# Mutating a minibinder against a Sphingomonas acyltransferase

Our target is an acyltransferase from Sphingomonas, possibly a single domain of it: MMTALIRKLTGRSYTIRSGDIGYLLAKGGWPMARGVIWSVLRARRPNGFLLGPHVSFVMGNRLRAGRGVSIGGYSYVDCSAEHGVVLADRVTIRERAWIQGRSGLNQPADGLWVGTGSYIGPNAVLGIGGPIRIGAGVQIGAGFTVSAESHDADAHGSYVSGHVSRKGVNVGDRCWIGNNVTVLDGAVIGEGCVIGAGSIVTRSVPPFSLAFGAPAKVHRTLPGFHDDKS

Our starting design is an 89-residue minibinder: MSREEMKAAYRKFVKNTGVTPEEMRGMNAAAKAAGATSQAKGTPPPPANSPERVFIMSQRELFYLSNALVDEPEESLEILKEVLAEMEQ

In silico complex, binder last:
């Protein structure tokens, strides 16, 4: 059956309804073909890599994509960071992502890591400076923005010549993050957090917190069990 | 996505996060003040259903829920209240 074949090739499980076959032919075949071509040209196993149309790579040999990774079309994936871009199994990055590695000569960028099964909605902007680490099972809405560096103005008000901090950003496992959330350099979002839409996360958020606003503030500790294992 | 499918997504959201209607009202107000939008509104919905034990809901459910919370905050709150009432059974 088509579901079993897709799981074997991608490591993903899908429920296929009688009306889905035409949809699968239109949407599943071409992304898989692009992923195979992309992988073979780099002497890599395809591993069920799904690639949308018009995805641009910089130094794509530094992309490590696990089984069944999906990258949406019209995305820019700059893997020039020192440790590249590492996407674990079943990671989904939706359309029009802008993943920025090194921004120029002498501008360091550490790397991007996204854990198993995480979903990053469309129009994400991930500016790698310090490390960006996103955990497993993280569910992120549209317009997610991460800036893993910050610029202080110098004595003359110039941000170009001022101090640059690259602490990085960490998002713990199993967070739910709404649309248009921005996370600034140095922030650590603990596991199991819910971050409301439109939030600007400037300071670290403890695990199992409900936080929202600009700047984001912690409003409550959530229950400790957030996993549907029952 | 039908209203019944949206309620299933909200049920998963509530079960896994414990967010209350009052908290959602606060989140919705903050999102509006920040100018949050459904930047994915013109994007084709994800082709896949919710797959694995590491996600709390399907990618399709997440896509529509995330957009609905921004685009239709009052309807979202009403659905959340319905779901909570049903879960108290």
């Amino acid at each position: 059956m088509m579901t079993a074949l897709i799981r074997k090739l991608t490591g993903r499980s899908y429920t296929i309804r009688s009306g889905d076959i035409g949809y699968l032919l239109a949407k599943g075949g071409w992304p898989m073909a692009r992923g195979v071509i992309w992988s073979v040209l780099r002497a890599r196993r395809p591993n069920g890599f799904l690639l949308g149309p018009h995805v641009s790579f910089v130094m794509g040999n530094r992309l490590r994509a696990g089984r069944g990774v999906s990258i949406g079309g019209y995305s820019y994936v700059d893997c020039s960071a020192e440790h590249g871009v590492v996407l674990a199994d079943r990671v989904t990055i939706r359309e029009r992502a802008w993943i920025q590695g090194r921004s120029g000569l002498n501008q360091p960028a550490d790397g991007l890591w996204v854990g198993t099964g995480s979903y990053i909605g469309p129009n994400a902007v991930l500016g790698i400076g310090g490390p960006i680490r996103i955990g497993a099972g993280v569910q992120i809405g549209a317009g997610f923005t991460v800036s893993a560096e910050s610029h202080d103005a110098d004595a003359h008000g110039s941000y170009v010549s001022g101090h640059v901090s690259r602490k990085g950003v960490n998002v713990g496992d199993r967070c739910w993050i709404g649309n248009n959330v921005t996370v600034l350099d140095g922030a650590v979002i603990g596991e199991g957090c819910v971050i409301g839409a439109g939030s600007i996360v400037t300071r670290s958020v403890p695990p199992f917190s409900l936080a929202f606003g600009a700047p984001a503030k912690v409003h409550r500790t959530l229950p400790g069990f957030h996993d549907d294992k029952s | 996505m039908s209203r019944e499918e949206m309620k299933a997504a909200y049920r998963k959201f509530v079960k896994n996060t414990g967010v209350t209607p009052e908290e959602m009202r606060g989140m919705n107000a903050a999102a509006k003040a920040a100018g949050a939008t459904s930047q994915a509104k013109g994007t084709p919905p994800p082709p896949a259903n919710s797959p694995e034990r590491v996600f709390i809901m399907s990618q399709r459910e997440l896509f529509y829920l995330s957009n609905a919370l921004v685009d239709e905050p009052e309807e979202s709150l009403e659905i959340l209240k319905e779901v909570l009432a049903e879960m108290e059974q």

The site consists mostly of loops. The binder's first two helices reach target Trp176, Val194, Leu210, Phe212 and Arg220. A long binder loop passes target Asn180, Pro122 and Arg94, and the third helix lies against target Tyr119, Gln139, Trp176 and Asn179.

Every structure and binding effect here is a model's prediction, plausible perhaps, but never measured. We build each mutant on the template, the best design so far, and compare the two.

## 1. T37V and E52F

Both positions are in the binder's long loop. Thr37 hydrogen-bonds through its backbone to target Asn180, while Glu52 only grazes target Ser13. Predicted binding is essentially unchanged, so we keep the template.

Val37 preserves the bond, which needs no side-chain hydroxyl, and Phe52 rests against target Arg12 and Leu50. Binder Val54 and Phe55 also gain packing, but Met57 loses its backbone bond to target Gln139. Gains and losses may cancel.

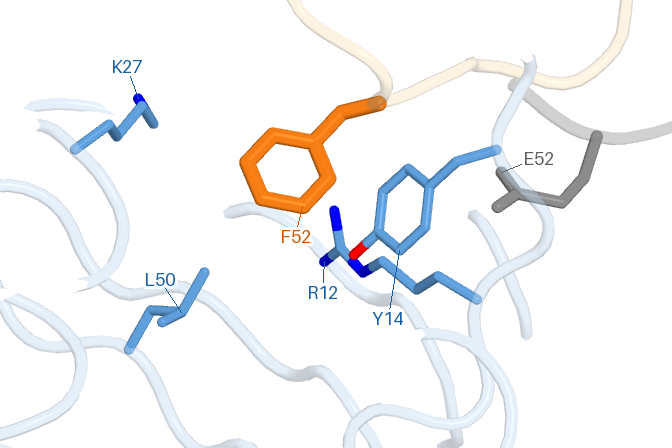
E52F near target Arg12 and Leu50, with the old binder overlaid on the new pose, the old side chain gray, the new one orange and target residues blue. These views use one predicted model apiece and draw its polar contacts as dashes; the description keeps to bonds found in a majority of the models.

## 2. M57N and S66N

Binder Met57, in the loop, and Ser66, in helix 3, make backbone hydrogen bonds to target Gln139 and Asn179, respectively. This mutant is predicted to bind far more weakly.

The model cannot place it reliably, so we have no new contacts to inspect. Asparagine is a poor helix former and might unsettle helix 3, though either mutation could be responsible.

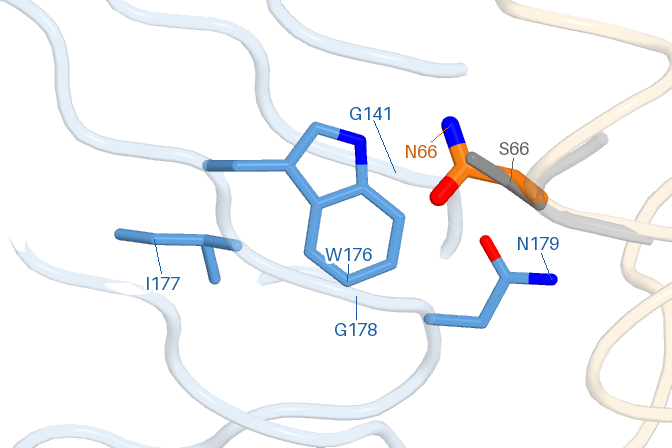
S66N beside target Trp176 and Asn179.

## 3. S38M and A40E

In the binder's loop, Ser38 brushes target Asn179 and Ala40 has no lasting contact. The pair is computed to be strongly unfavorable.

No dependable pose emerges, and such sparse original contacts do not explain why. Perhaps this stretch has little room for longer side chains.

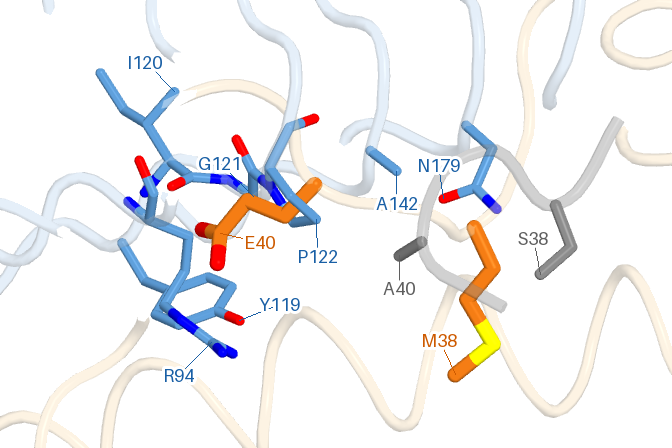
S38M and A40E laid onto the template's pose, near target Tyr119, Pro122 and Asn179.

## 4. G18A and E52N

Binder Gly18, just after helix 1, forms a backbone hydrogen bond with target Arg220, and Glu52 skims target Ser13. These mutations are predicted to impair binding severely.

The binder's position becomes uncertain. Glycine can adopt backbone angles that strain alanine, so this turn may need it, but we cannot exclude an effect of Asn52.

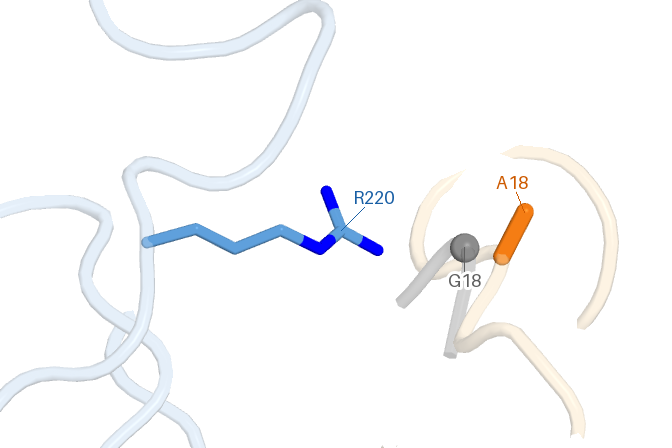
G18A beside target Arg220.

## 5. P46Y and E52Q

Binder Pro46 lies against target Arg94, and we again replace the marginally engaged Glu52. The result is a sharp drop in predicted binding.

We get no trustworthy arrangement. Exchanging proline's rigid ring for a bulky tyrosine could disturb the loop's shape, although its effect is mixed with that of Gln52.

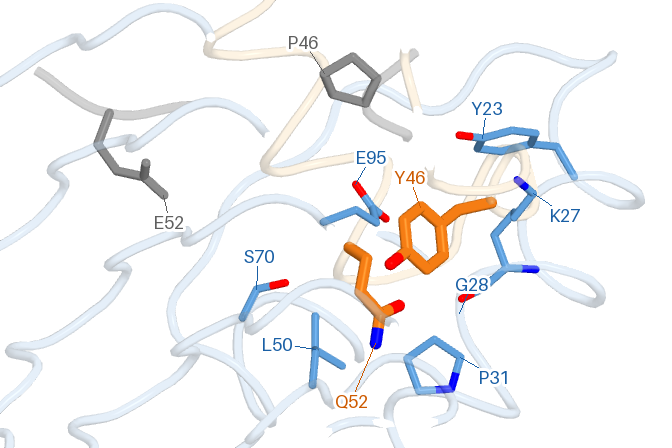
P46Y and E52Q laid onto the template's pose, near target Tyr23, Lys27 and Glu95.

## 6. F13M and Q59H

Phe13, in binder helix 1, presses on target Trp176 and Val194. Gln59, in helix 3, hydrogen-bonds to target Thr92 and touches Tyr119. Together, the mutations are predicted to diminish binding greatly.

The mutant finds no clear placement. Methionine lacks a flat aromatic face and histidine lacks glutamine's flexible reach, and either loss could matter.

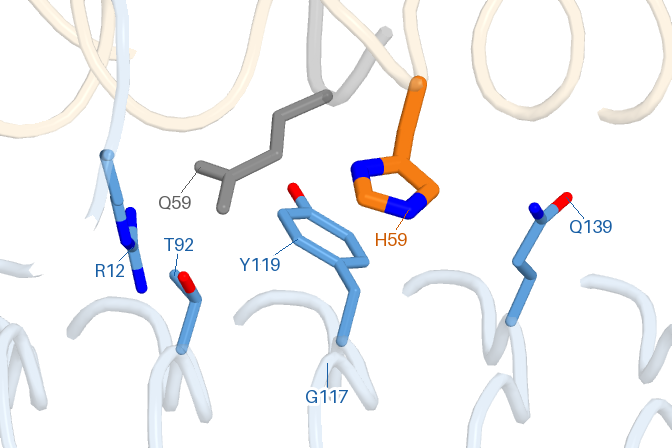
Q59H among target Thr92, Tyr119 and Gln139.

## 7. G26A and T37V

Gly26, in binder helix 2, scarcely reaches target Phe212, and Thr37 makes its backbone bond to target Asn180. This mutant is predicted to bind more tightly, and it becomes the template.

Ala26 now packs against Phe212. Val37's backbone bonds to both Asn179 and Asn180, while binder Gln39 loses its backbone bond to target Asn123. Alanine plausibly steadies the helix while offering the aromatic ring a methyl group. T37V brought no net gain alongside E52F, but neither of the present mutations is tested alone.

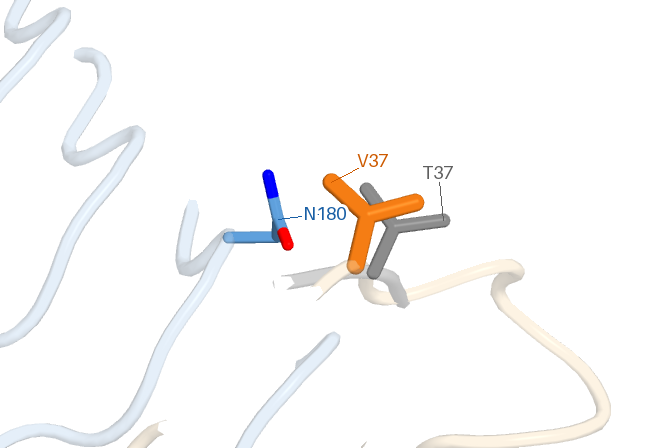
T37V beside target Asn180.

## 8. A26N and F55N

In our new template, Ala26 meets target Phe212, and the binder's loop residue Phe55 lies on target Gly137 and Gln139. Introducing both asparagines is computed to be highly unfavorable.

The pose is unresolved. Polar amides probably make poor substitutes for these nonpolar packing surfaces.

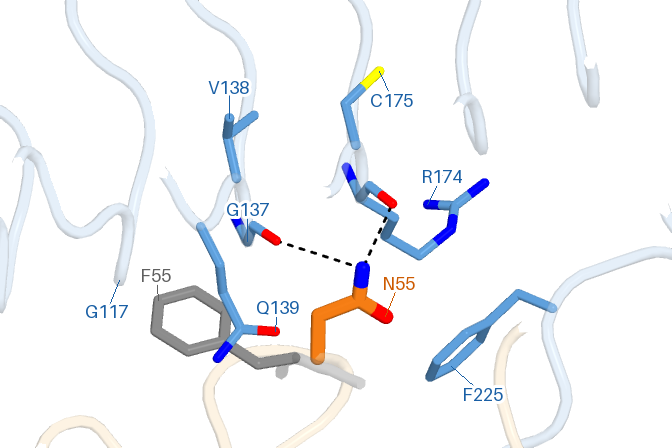
F55N near target Gly137, Gln139 and Arg174.

## 9. M27V and F55N

Met27, in binder helix 2, also touches target Phe212, while Phe55 covers target Gly137 and Gln139. Much weaker binding is predicted for this combination.

Again the docking is uncertain. F55N is shared with the previous mutant, which makes it a suspect, but the short, branched valine might also fail to reach Phe212.

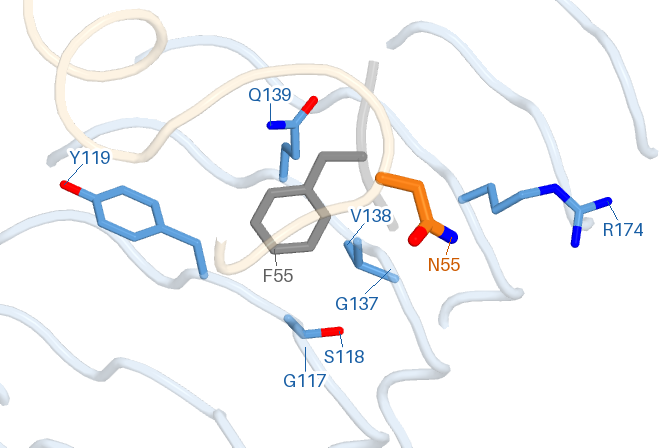
F55N near target Tyr119, Gly137 and Gln139.

## 10. F13L and F55Y

Here we replace two binder phenylalanines: Phe13, against target Trp176, and Phe55, against target Gly137 and Gln139. Though chemically conservative, the mutations are predicted to impair binding heavily.

No convincing complex results. Like methionine earlier, leucine removes the ring at position 13. Tyrosine keeps the ring at 55, but its hydroxyl may be hard to accommodate.

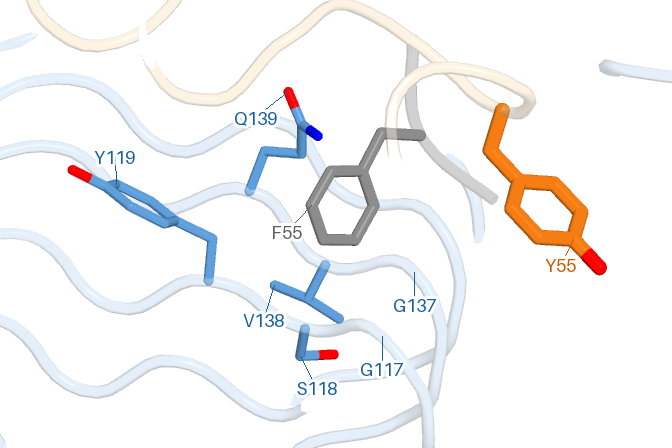
F55Y near target Tyr119, Gly137 and Gln139.

## 11. M27W and Q39M

Binder Met27 contacts target Phe212, and Gln39, in the loop, hydrogen-bonds to target Asn123 and touches Ala142. The mutant is predicted to bind much more weakly.

Its placement is unreliable. Tryptophan may be too bulky where methionine bends to fit, and Met39 gives up a polar amide. We cannot separate these effects.

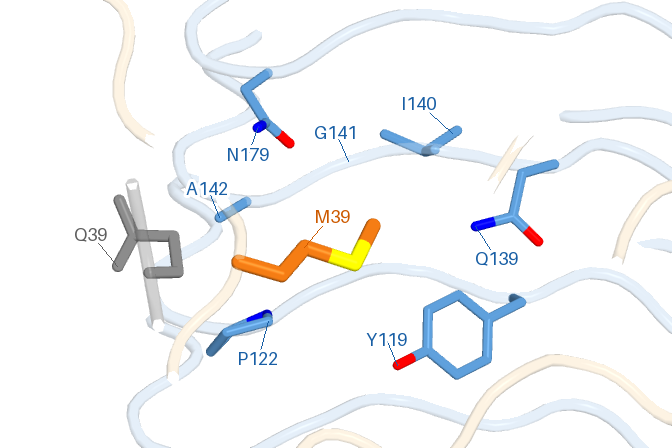
Q39M near target Pro122, Ala142 and Asn179.

## 12. F55K and F63D

Binder Phe55 sits on target Gly137 and Gln139, while Phe63, in helix 3, only skirts target Arg94 and Tyr119. Swapping both for charged residues is computed to be very unfavorable.

The model settles on no pose. Burying a charge is costly, and losing these rings might also destabilize the binder itself.

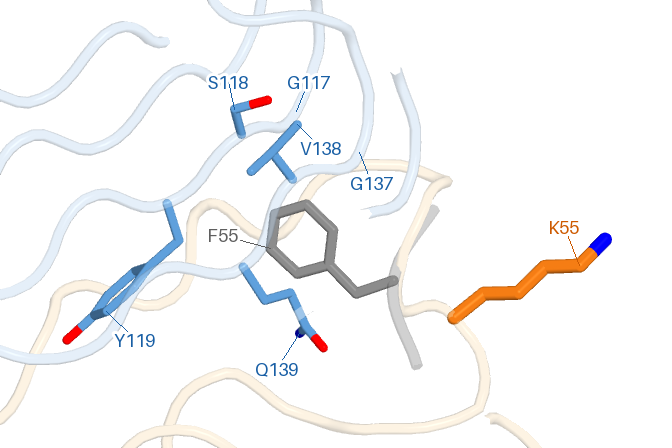
F55K laid onto the template's pose, near target Tyr119, Gly137 and Gln139.

## 13. I56G and V83I

Ile56, in the binder's loop, packs against target Trp176 and makes a backbone bond to Gln139. Val83, in helix 4, has no persistent target contact. This pair is predicted to boost binding substantially, and we adopt it as the template.

Neither new residue steadily touches the target, but the surrounding interface shifts. Binder Met27 gains target Gly196, Pro46 moves from target Arg94 to Tyr119, and Glu52 meets target Gly117 and forms a salt bridge with Arg90. Binder Phe55 now lies against target Trp176, Val194 and Leu222. Hydrogen bonds from binder Thr43 to target Arg96 and from Met57 to Gln139 disappear.

Glycine may free the loop to seat its neighbors better, while Ile83 may improve the binder's internal packing. The credit belongs to the pair.

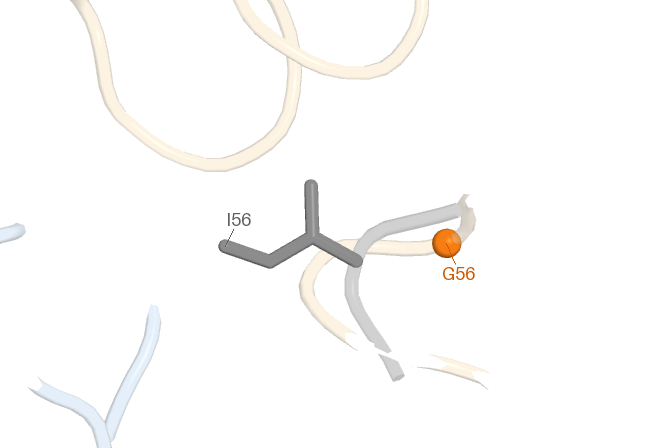
I56G with the old binder overlaid on the new pose and no target residue near enough to draw.

## 14. N49D and E52D

In the binder's loop, Asn49 has no stable contact, while Glu52 pairs with target Arg90 and touches Gly117. The mutant is predicted to bind about as tightly as the template, which we retain.

Asp52 keeps both interactions, suggesting that a shorter acid suffices. Asp49 remains unengaged, and binder Thr43 slips off target Pro122.

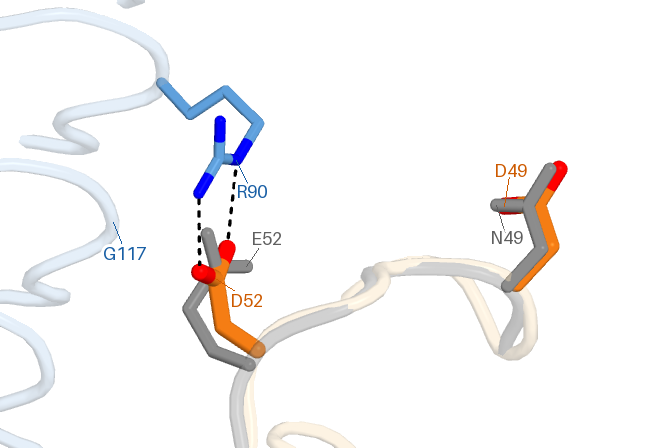
N49D and E52D, with target Arg90 and Gly117.

## 15. E23P and L62I

Glu23, in binder helix 2, forms a salt bridge with target Arg220 and leans on Leu210. Leu62, in helix 3, packs against target Gln139 and Trp176. These mutations are predicted to diminish binding drastically.

No credible pose remains. Proline removes the charge and may distort the helix, while isoleucine's branching could spoil the fit against Trp176.

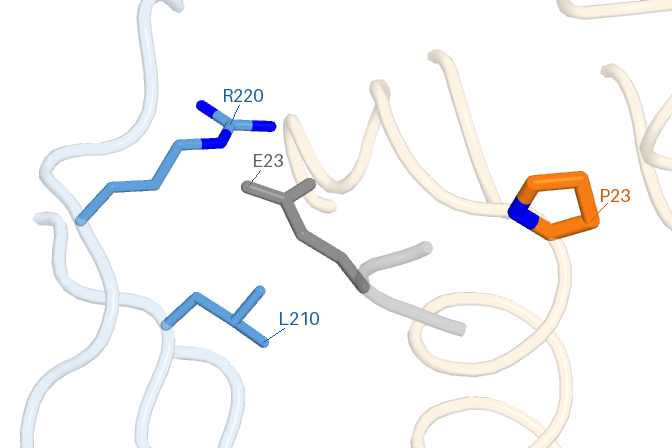
E23P laid onto the template's pose, beside target Leu210 and Arg220.

## 16. Q39G and E52D

Binder Gln39 now rests on target Ala142, and Glu52 engages target Arg90 and Gly117. The pair is computed to be roughly neutral, so the template stands.

Gly39 makes a backbone bond to target Asn123, Asp52 preserves the salt bridge, and binder Val54 gains packing on target Val138 and Gln139. In this template, the Gln39 side chain appears dispensable.

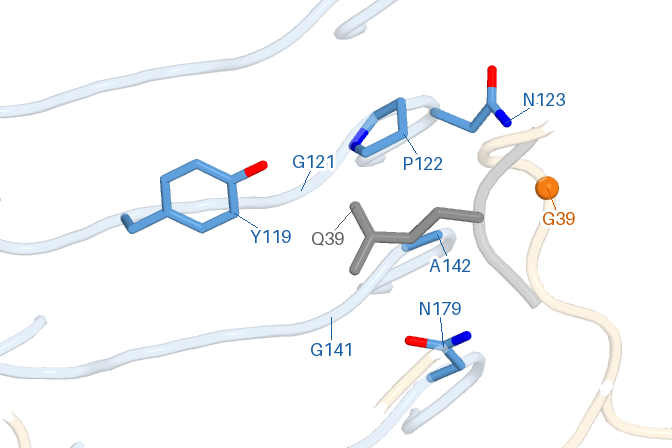
Q39G near target Pro122, Asn123 and Ala142.

## What this target wants

The best design is mutant 13, which carries G26A, T37V, I56G and V83I and is predicted to bind far more tightly than the starting design: MSREEMKAAYRKFVKNTGVTPEEMRAMNAAAKAAGAVSQAKGTPPPPANSPERVFGMSQRELFYLSNALVDEPEESLEILKEILAEMEQ

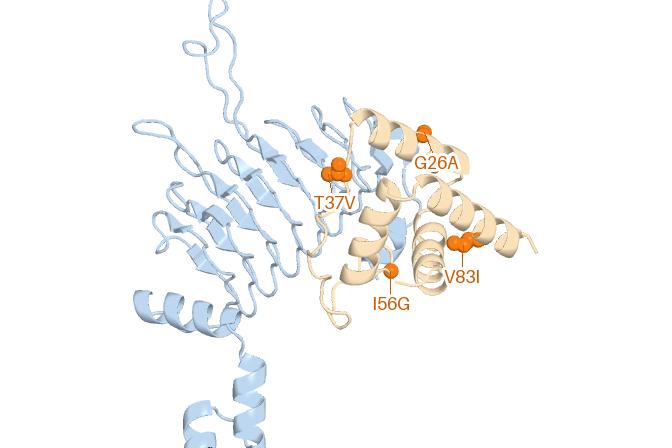
The final complex, with the target pale blue, the binder pale orange and side chains that differ from the start shown as orange spheres.

The predictions favor a nonpolar cluster around target Trp176, supplied by binder Phe13, Phe55, Met57, Leu62, Leu65 and Leu69. Against target Phe212, they favor a small alanine at 26 beside a flexible methionine at 27.

The preferred polar contacts are binder Glu23 with target Arg220, and either acid at binder position 52 with target Arg90. Binder Gly18 and Val37 add backbone bonds to target Arg220 and Asn180, while Gln59, Ser66 and Asn67 hydrogen-bond to target Gly117, Trp176 and Asn179, respectively. Glycine at 56, together with isoleucine at 83, seems to help indirectly.

The predictions argue against replacing binder Phe13, Phe55 or Met27, altering Gly18 or Pro46, lengthening residues 38 and 40 together, or putting proline at 23. Because every mutant carries two mutations, these cautions about individual positions remain inferences.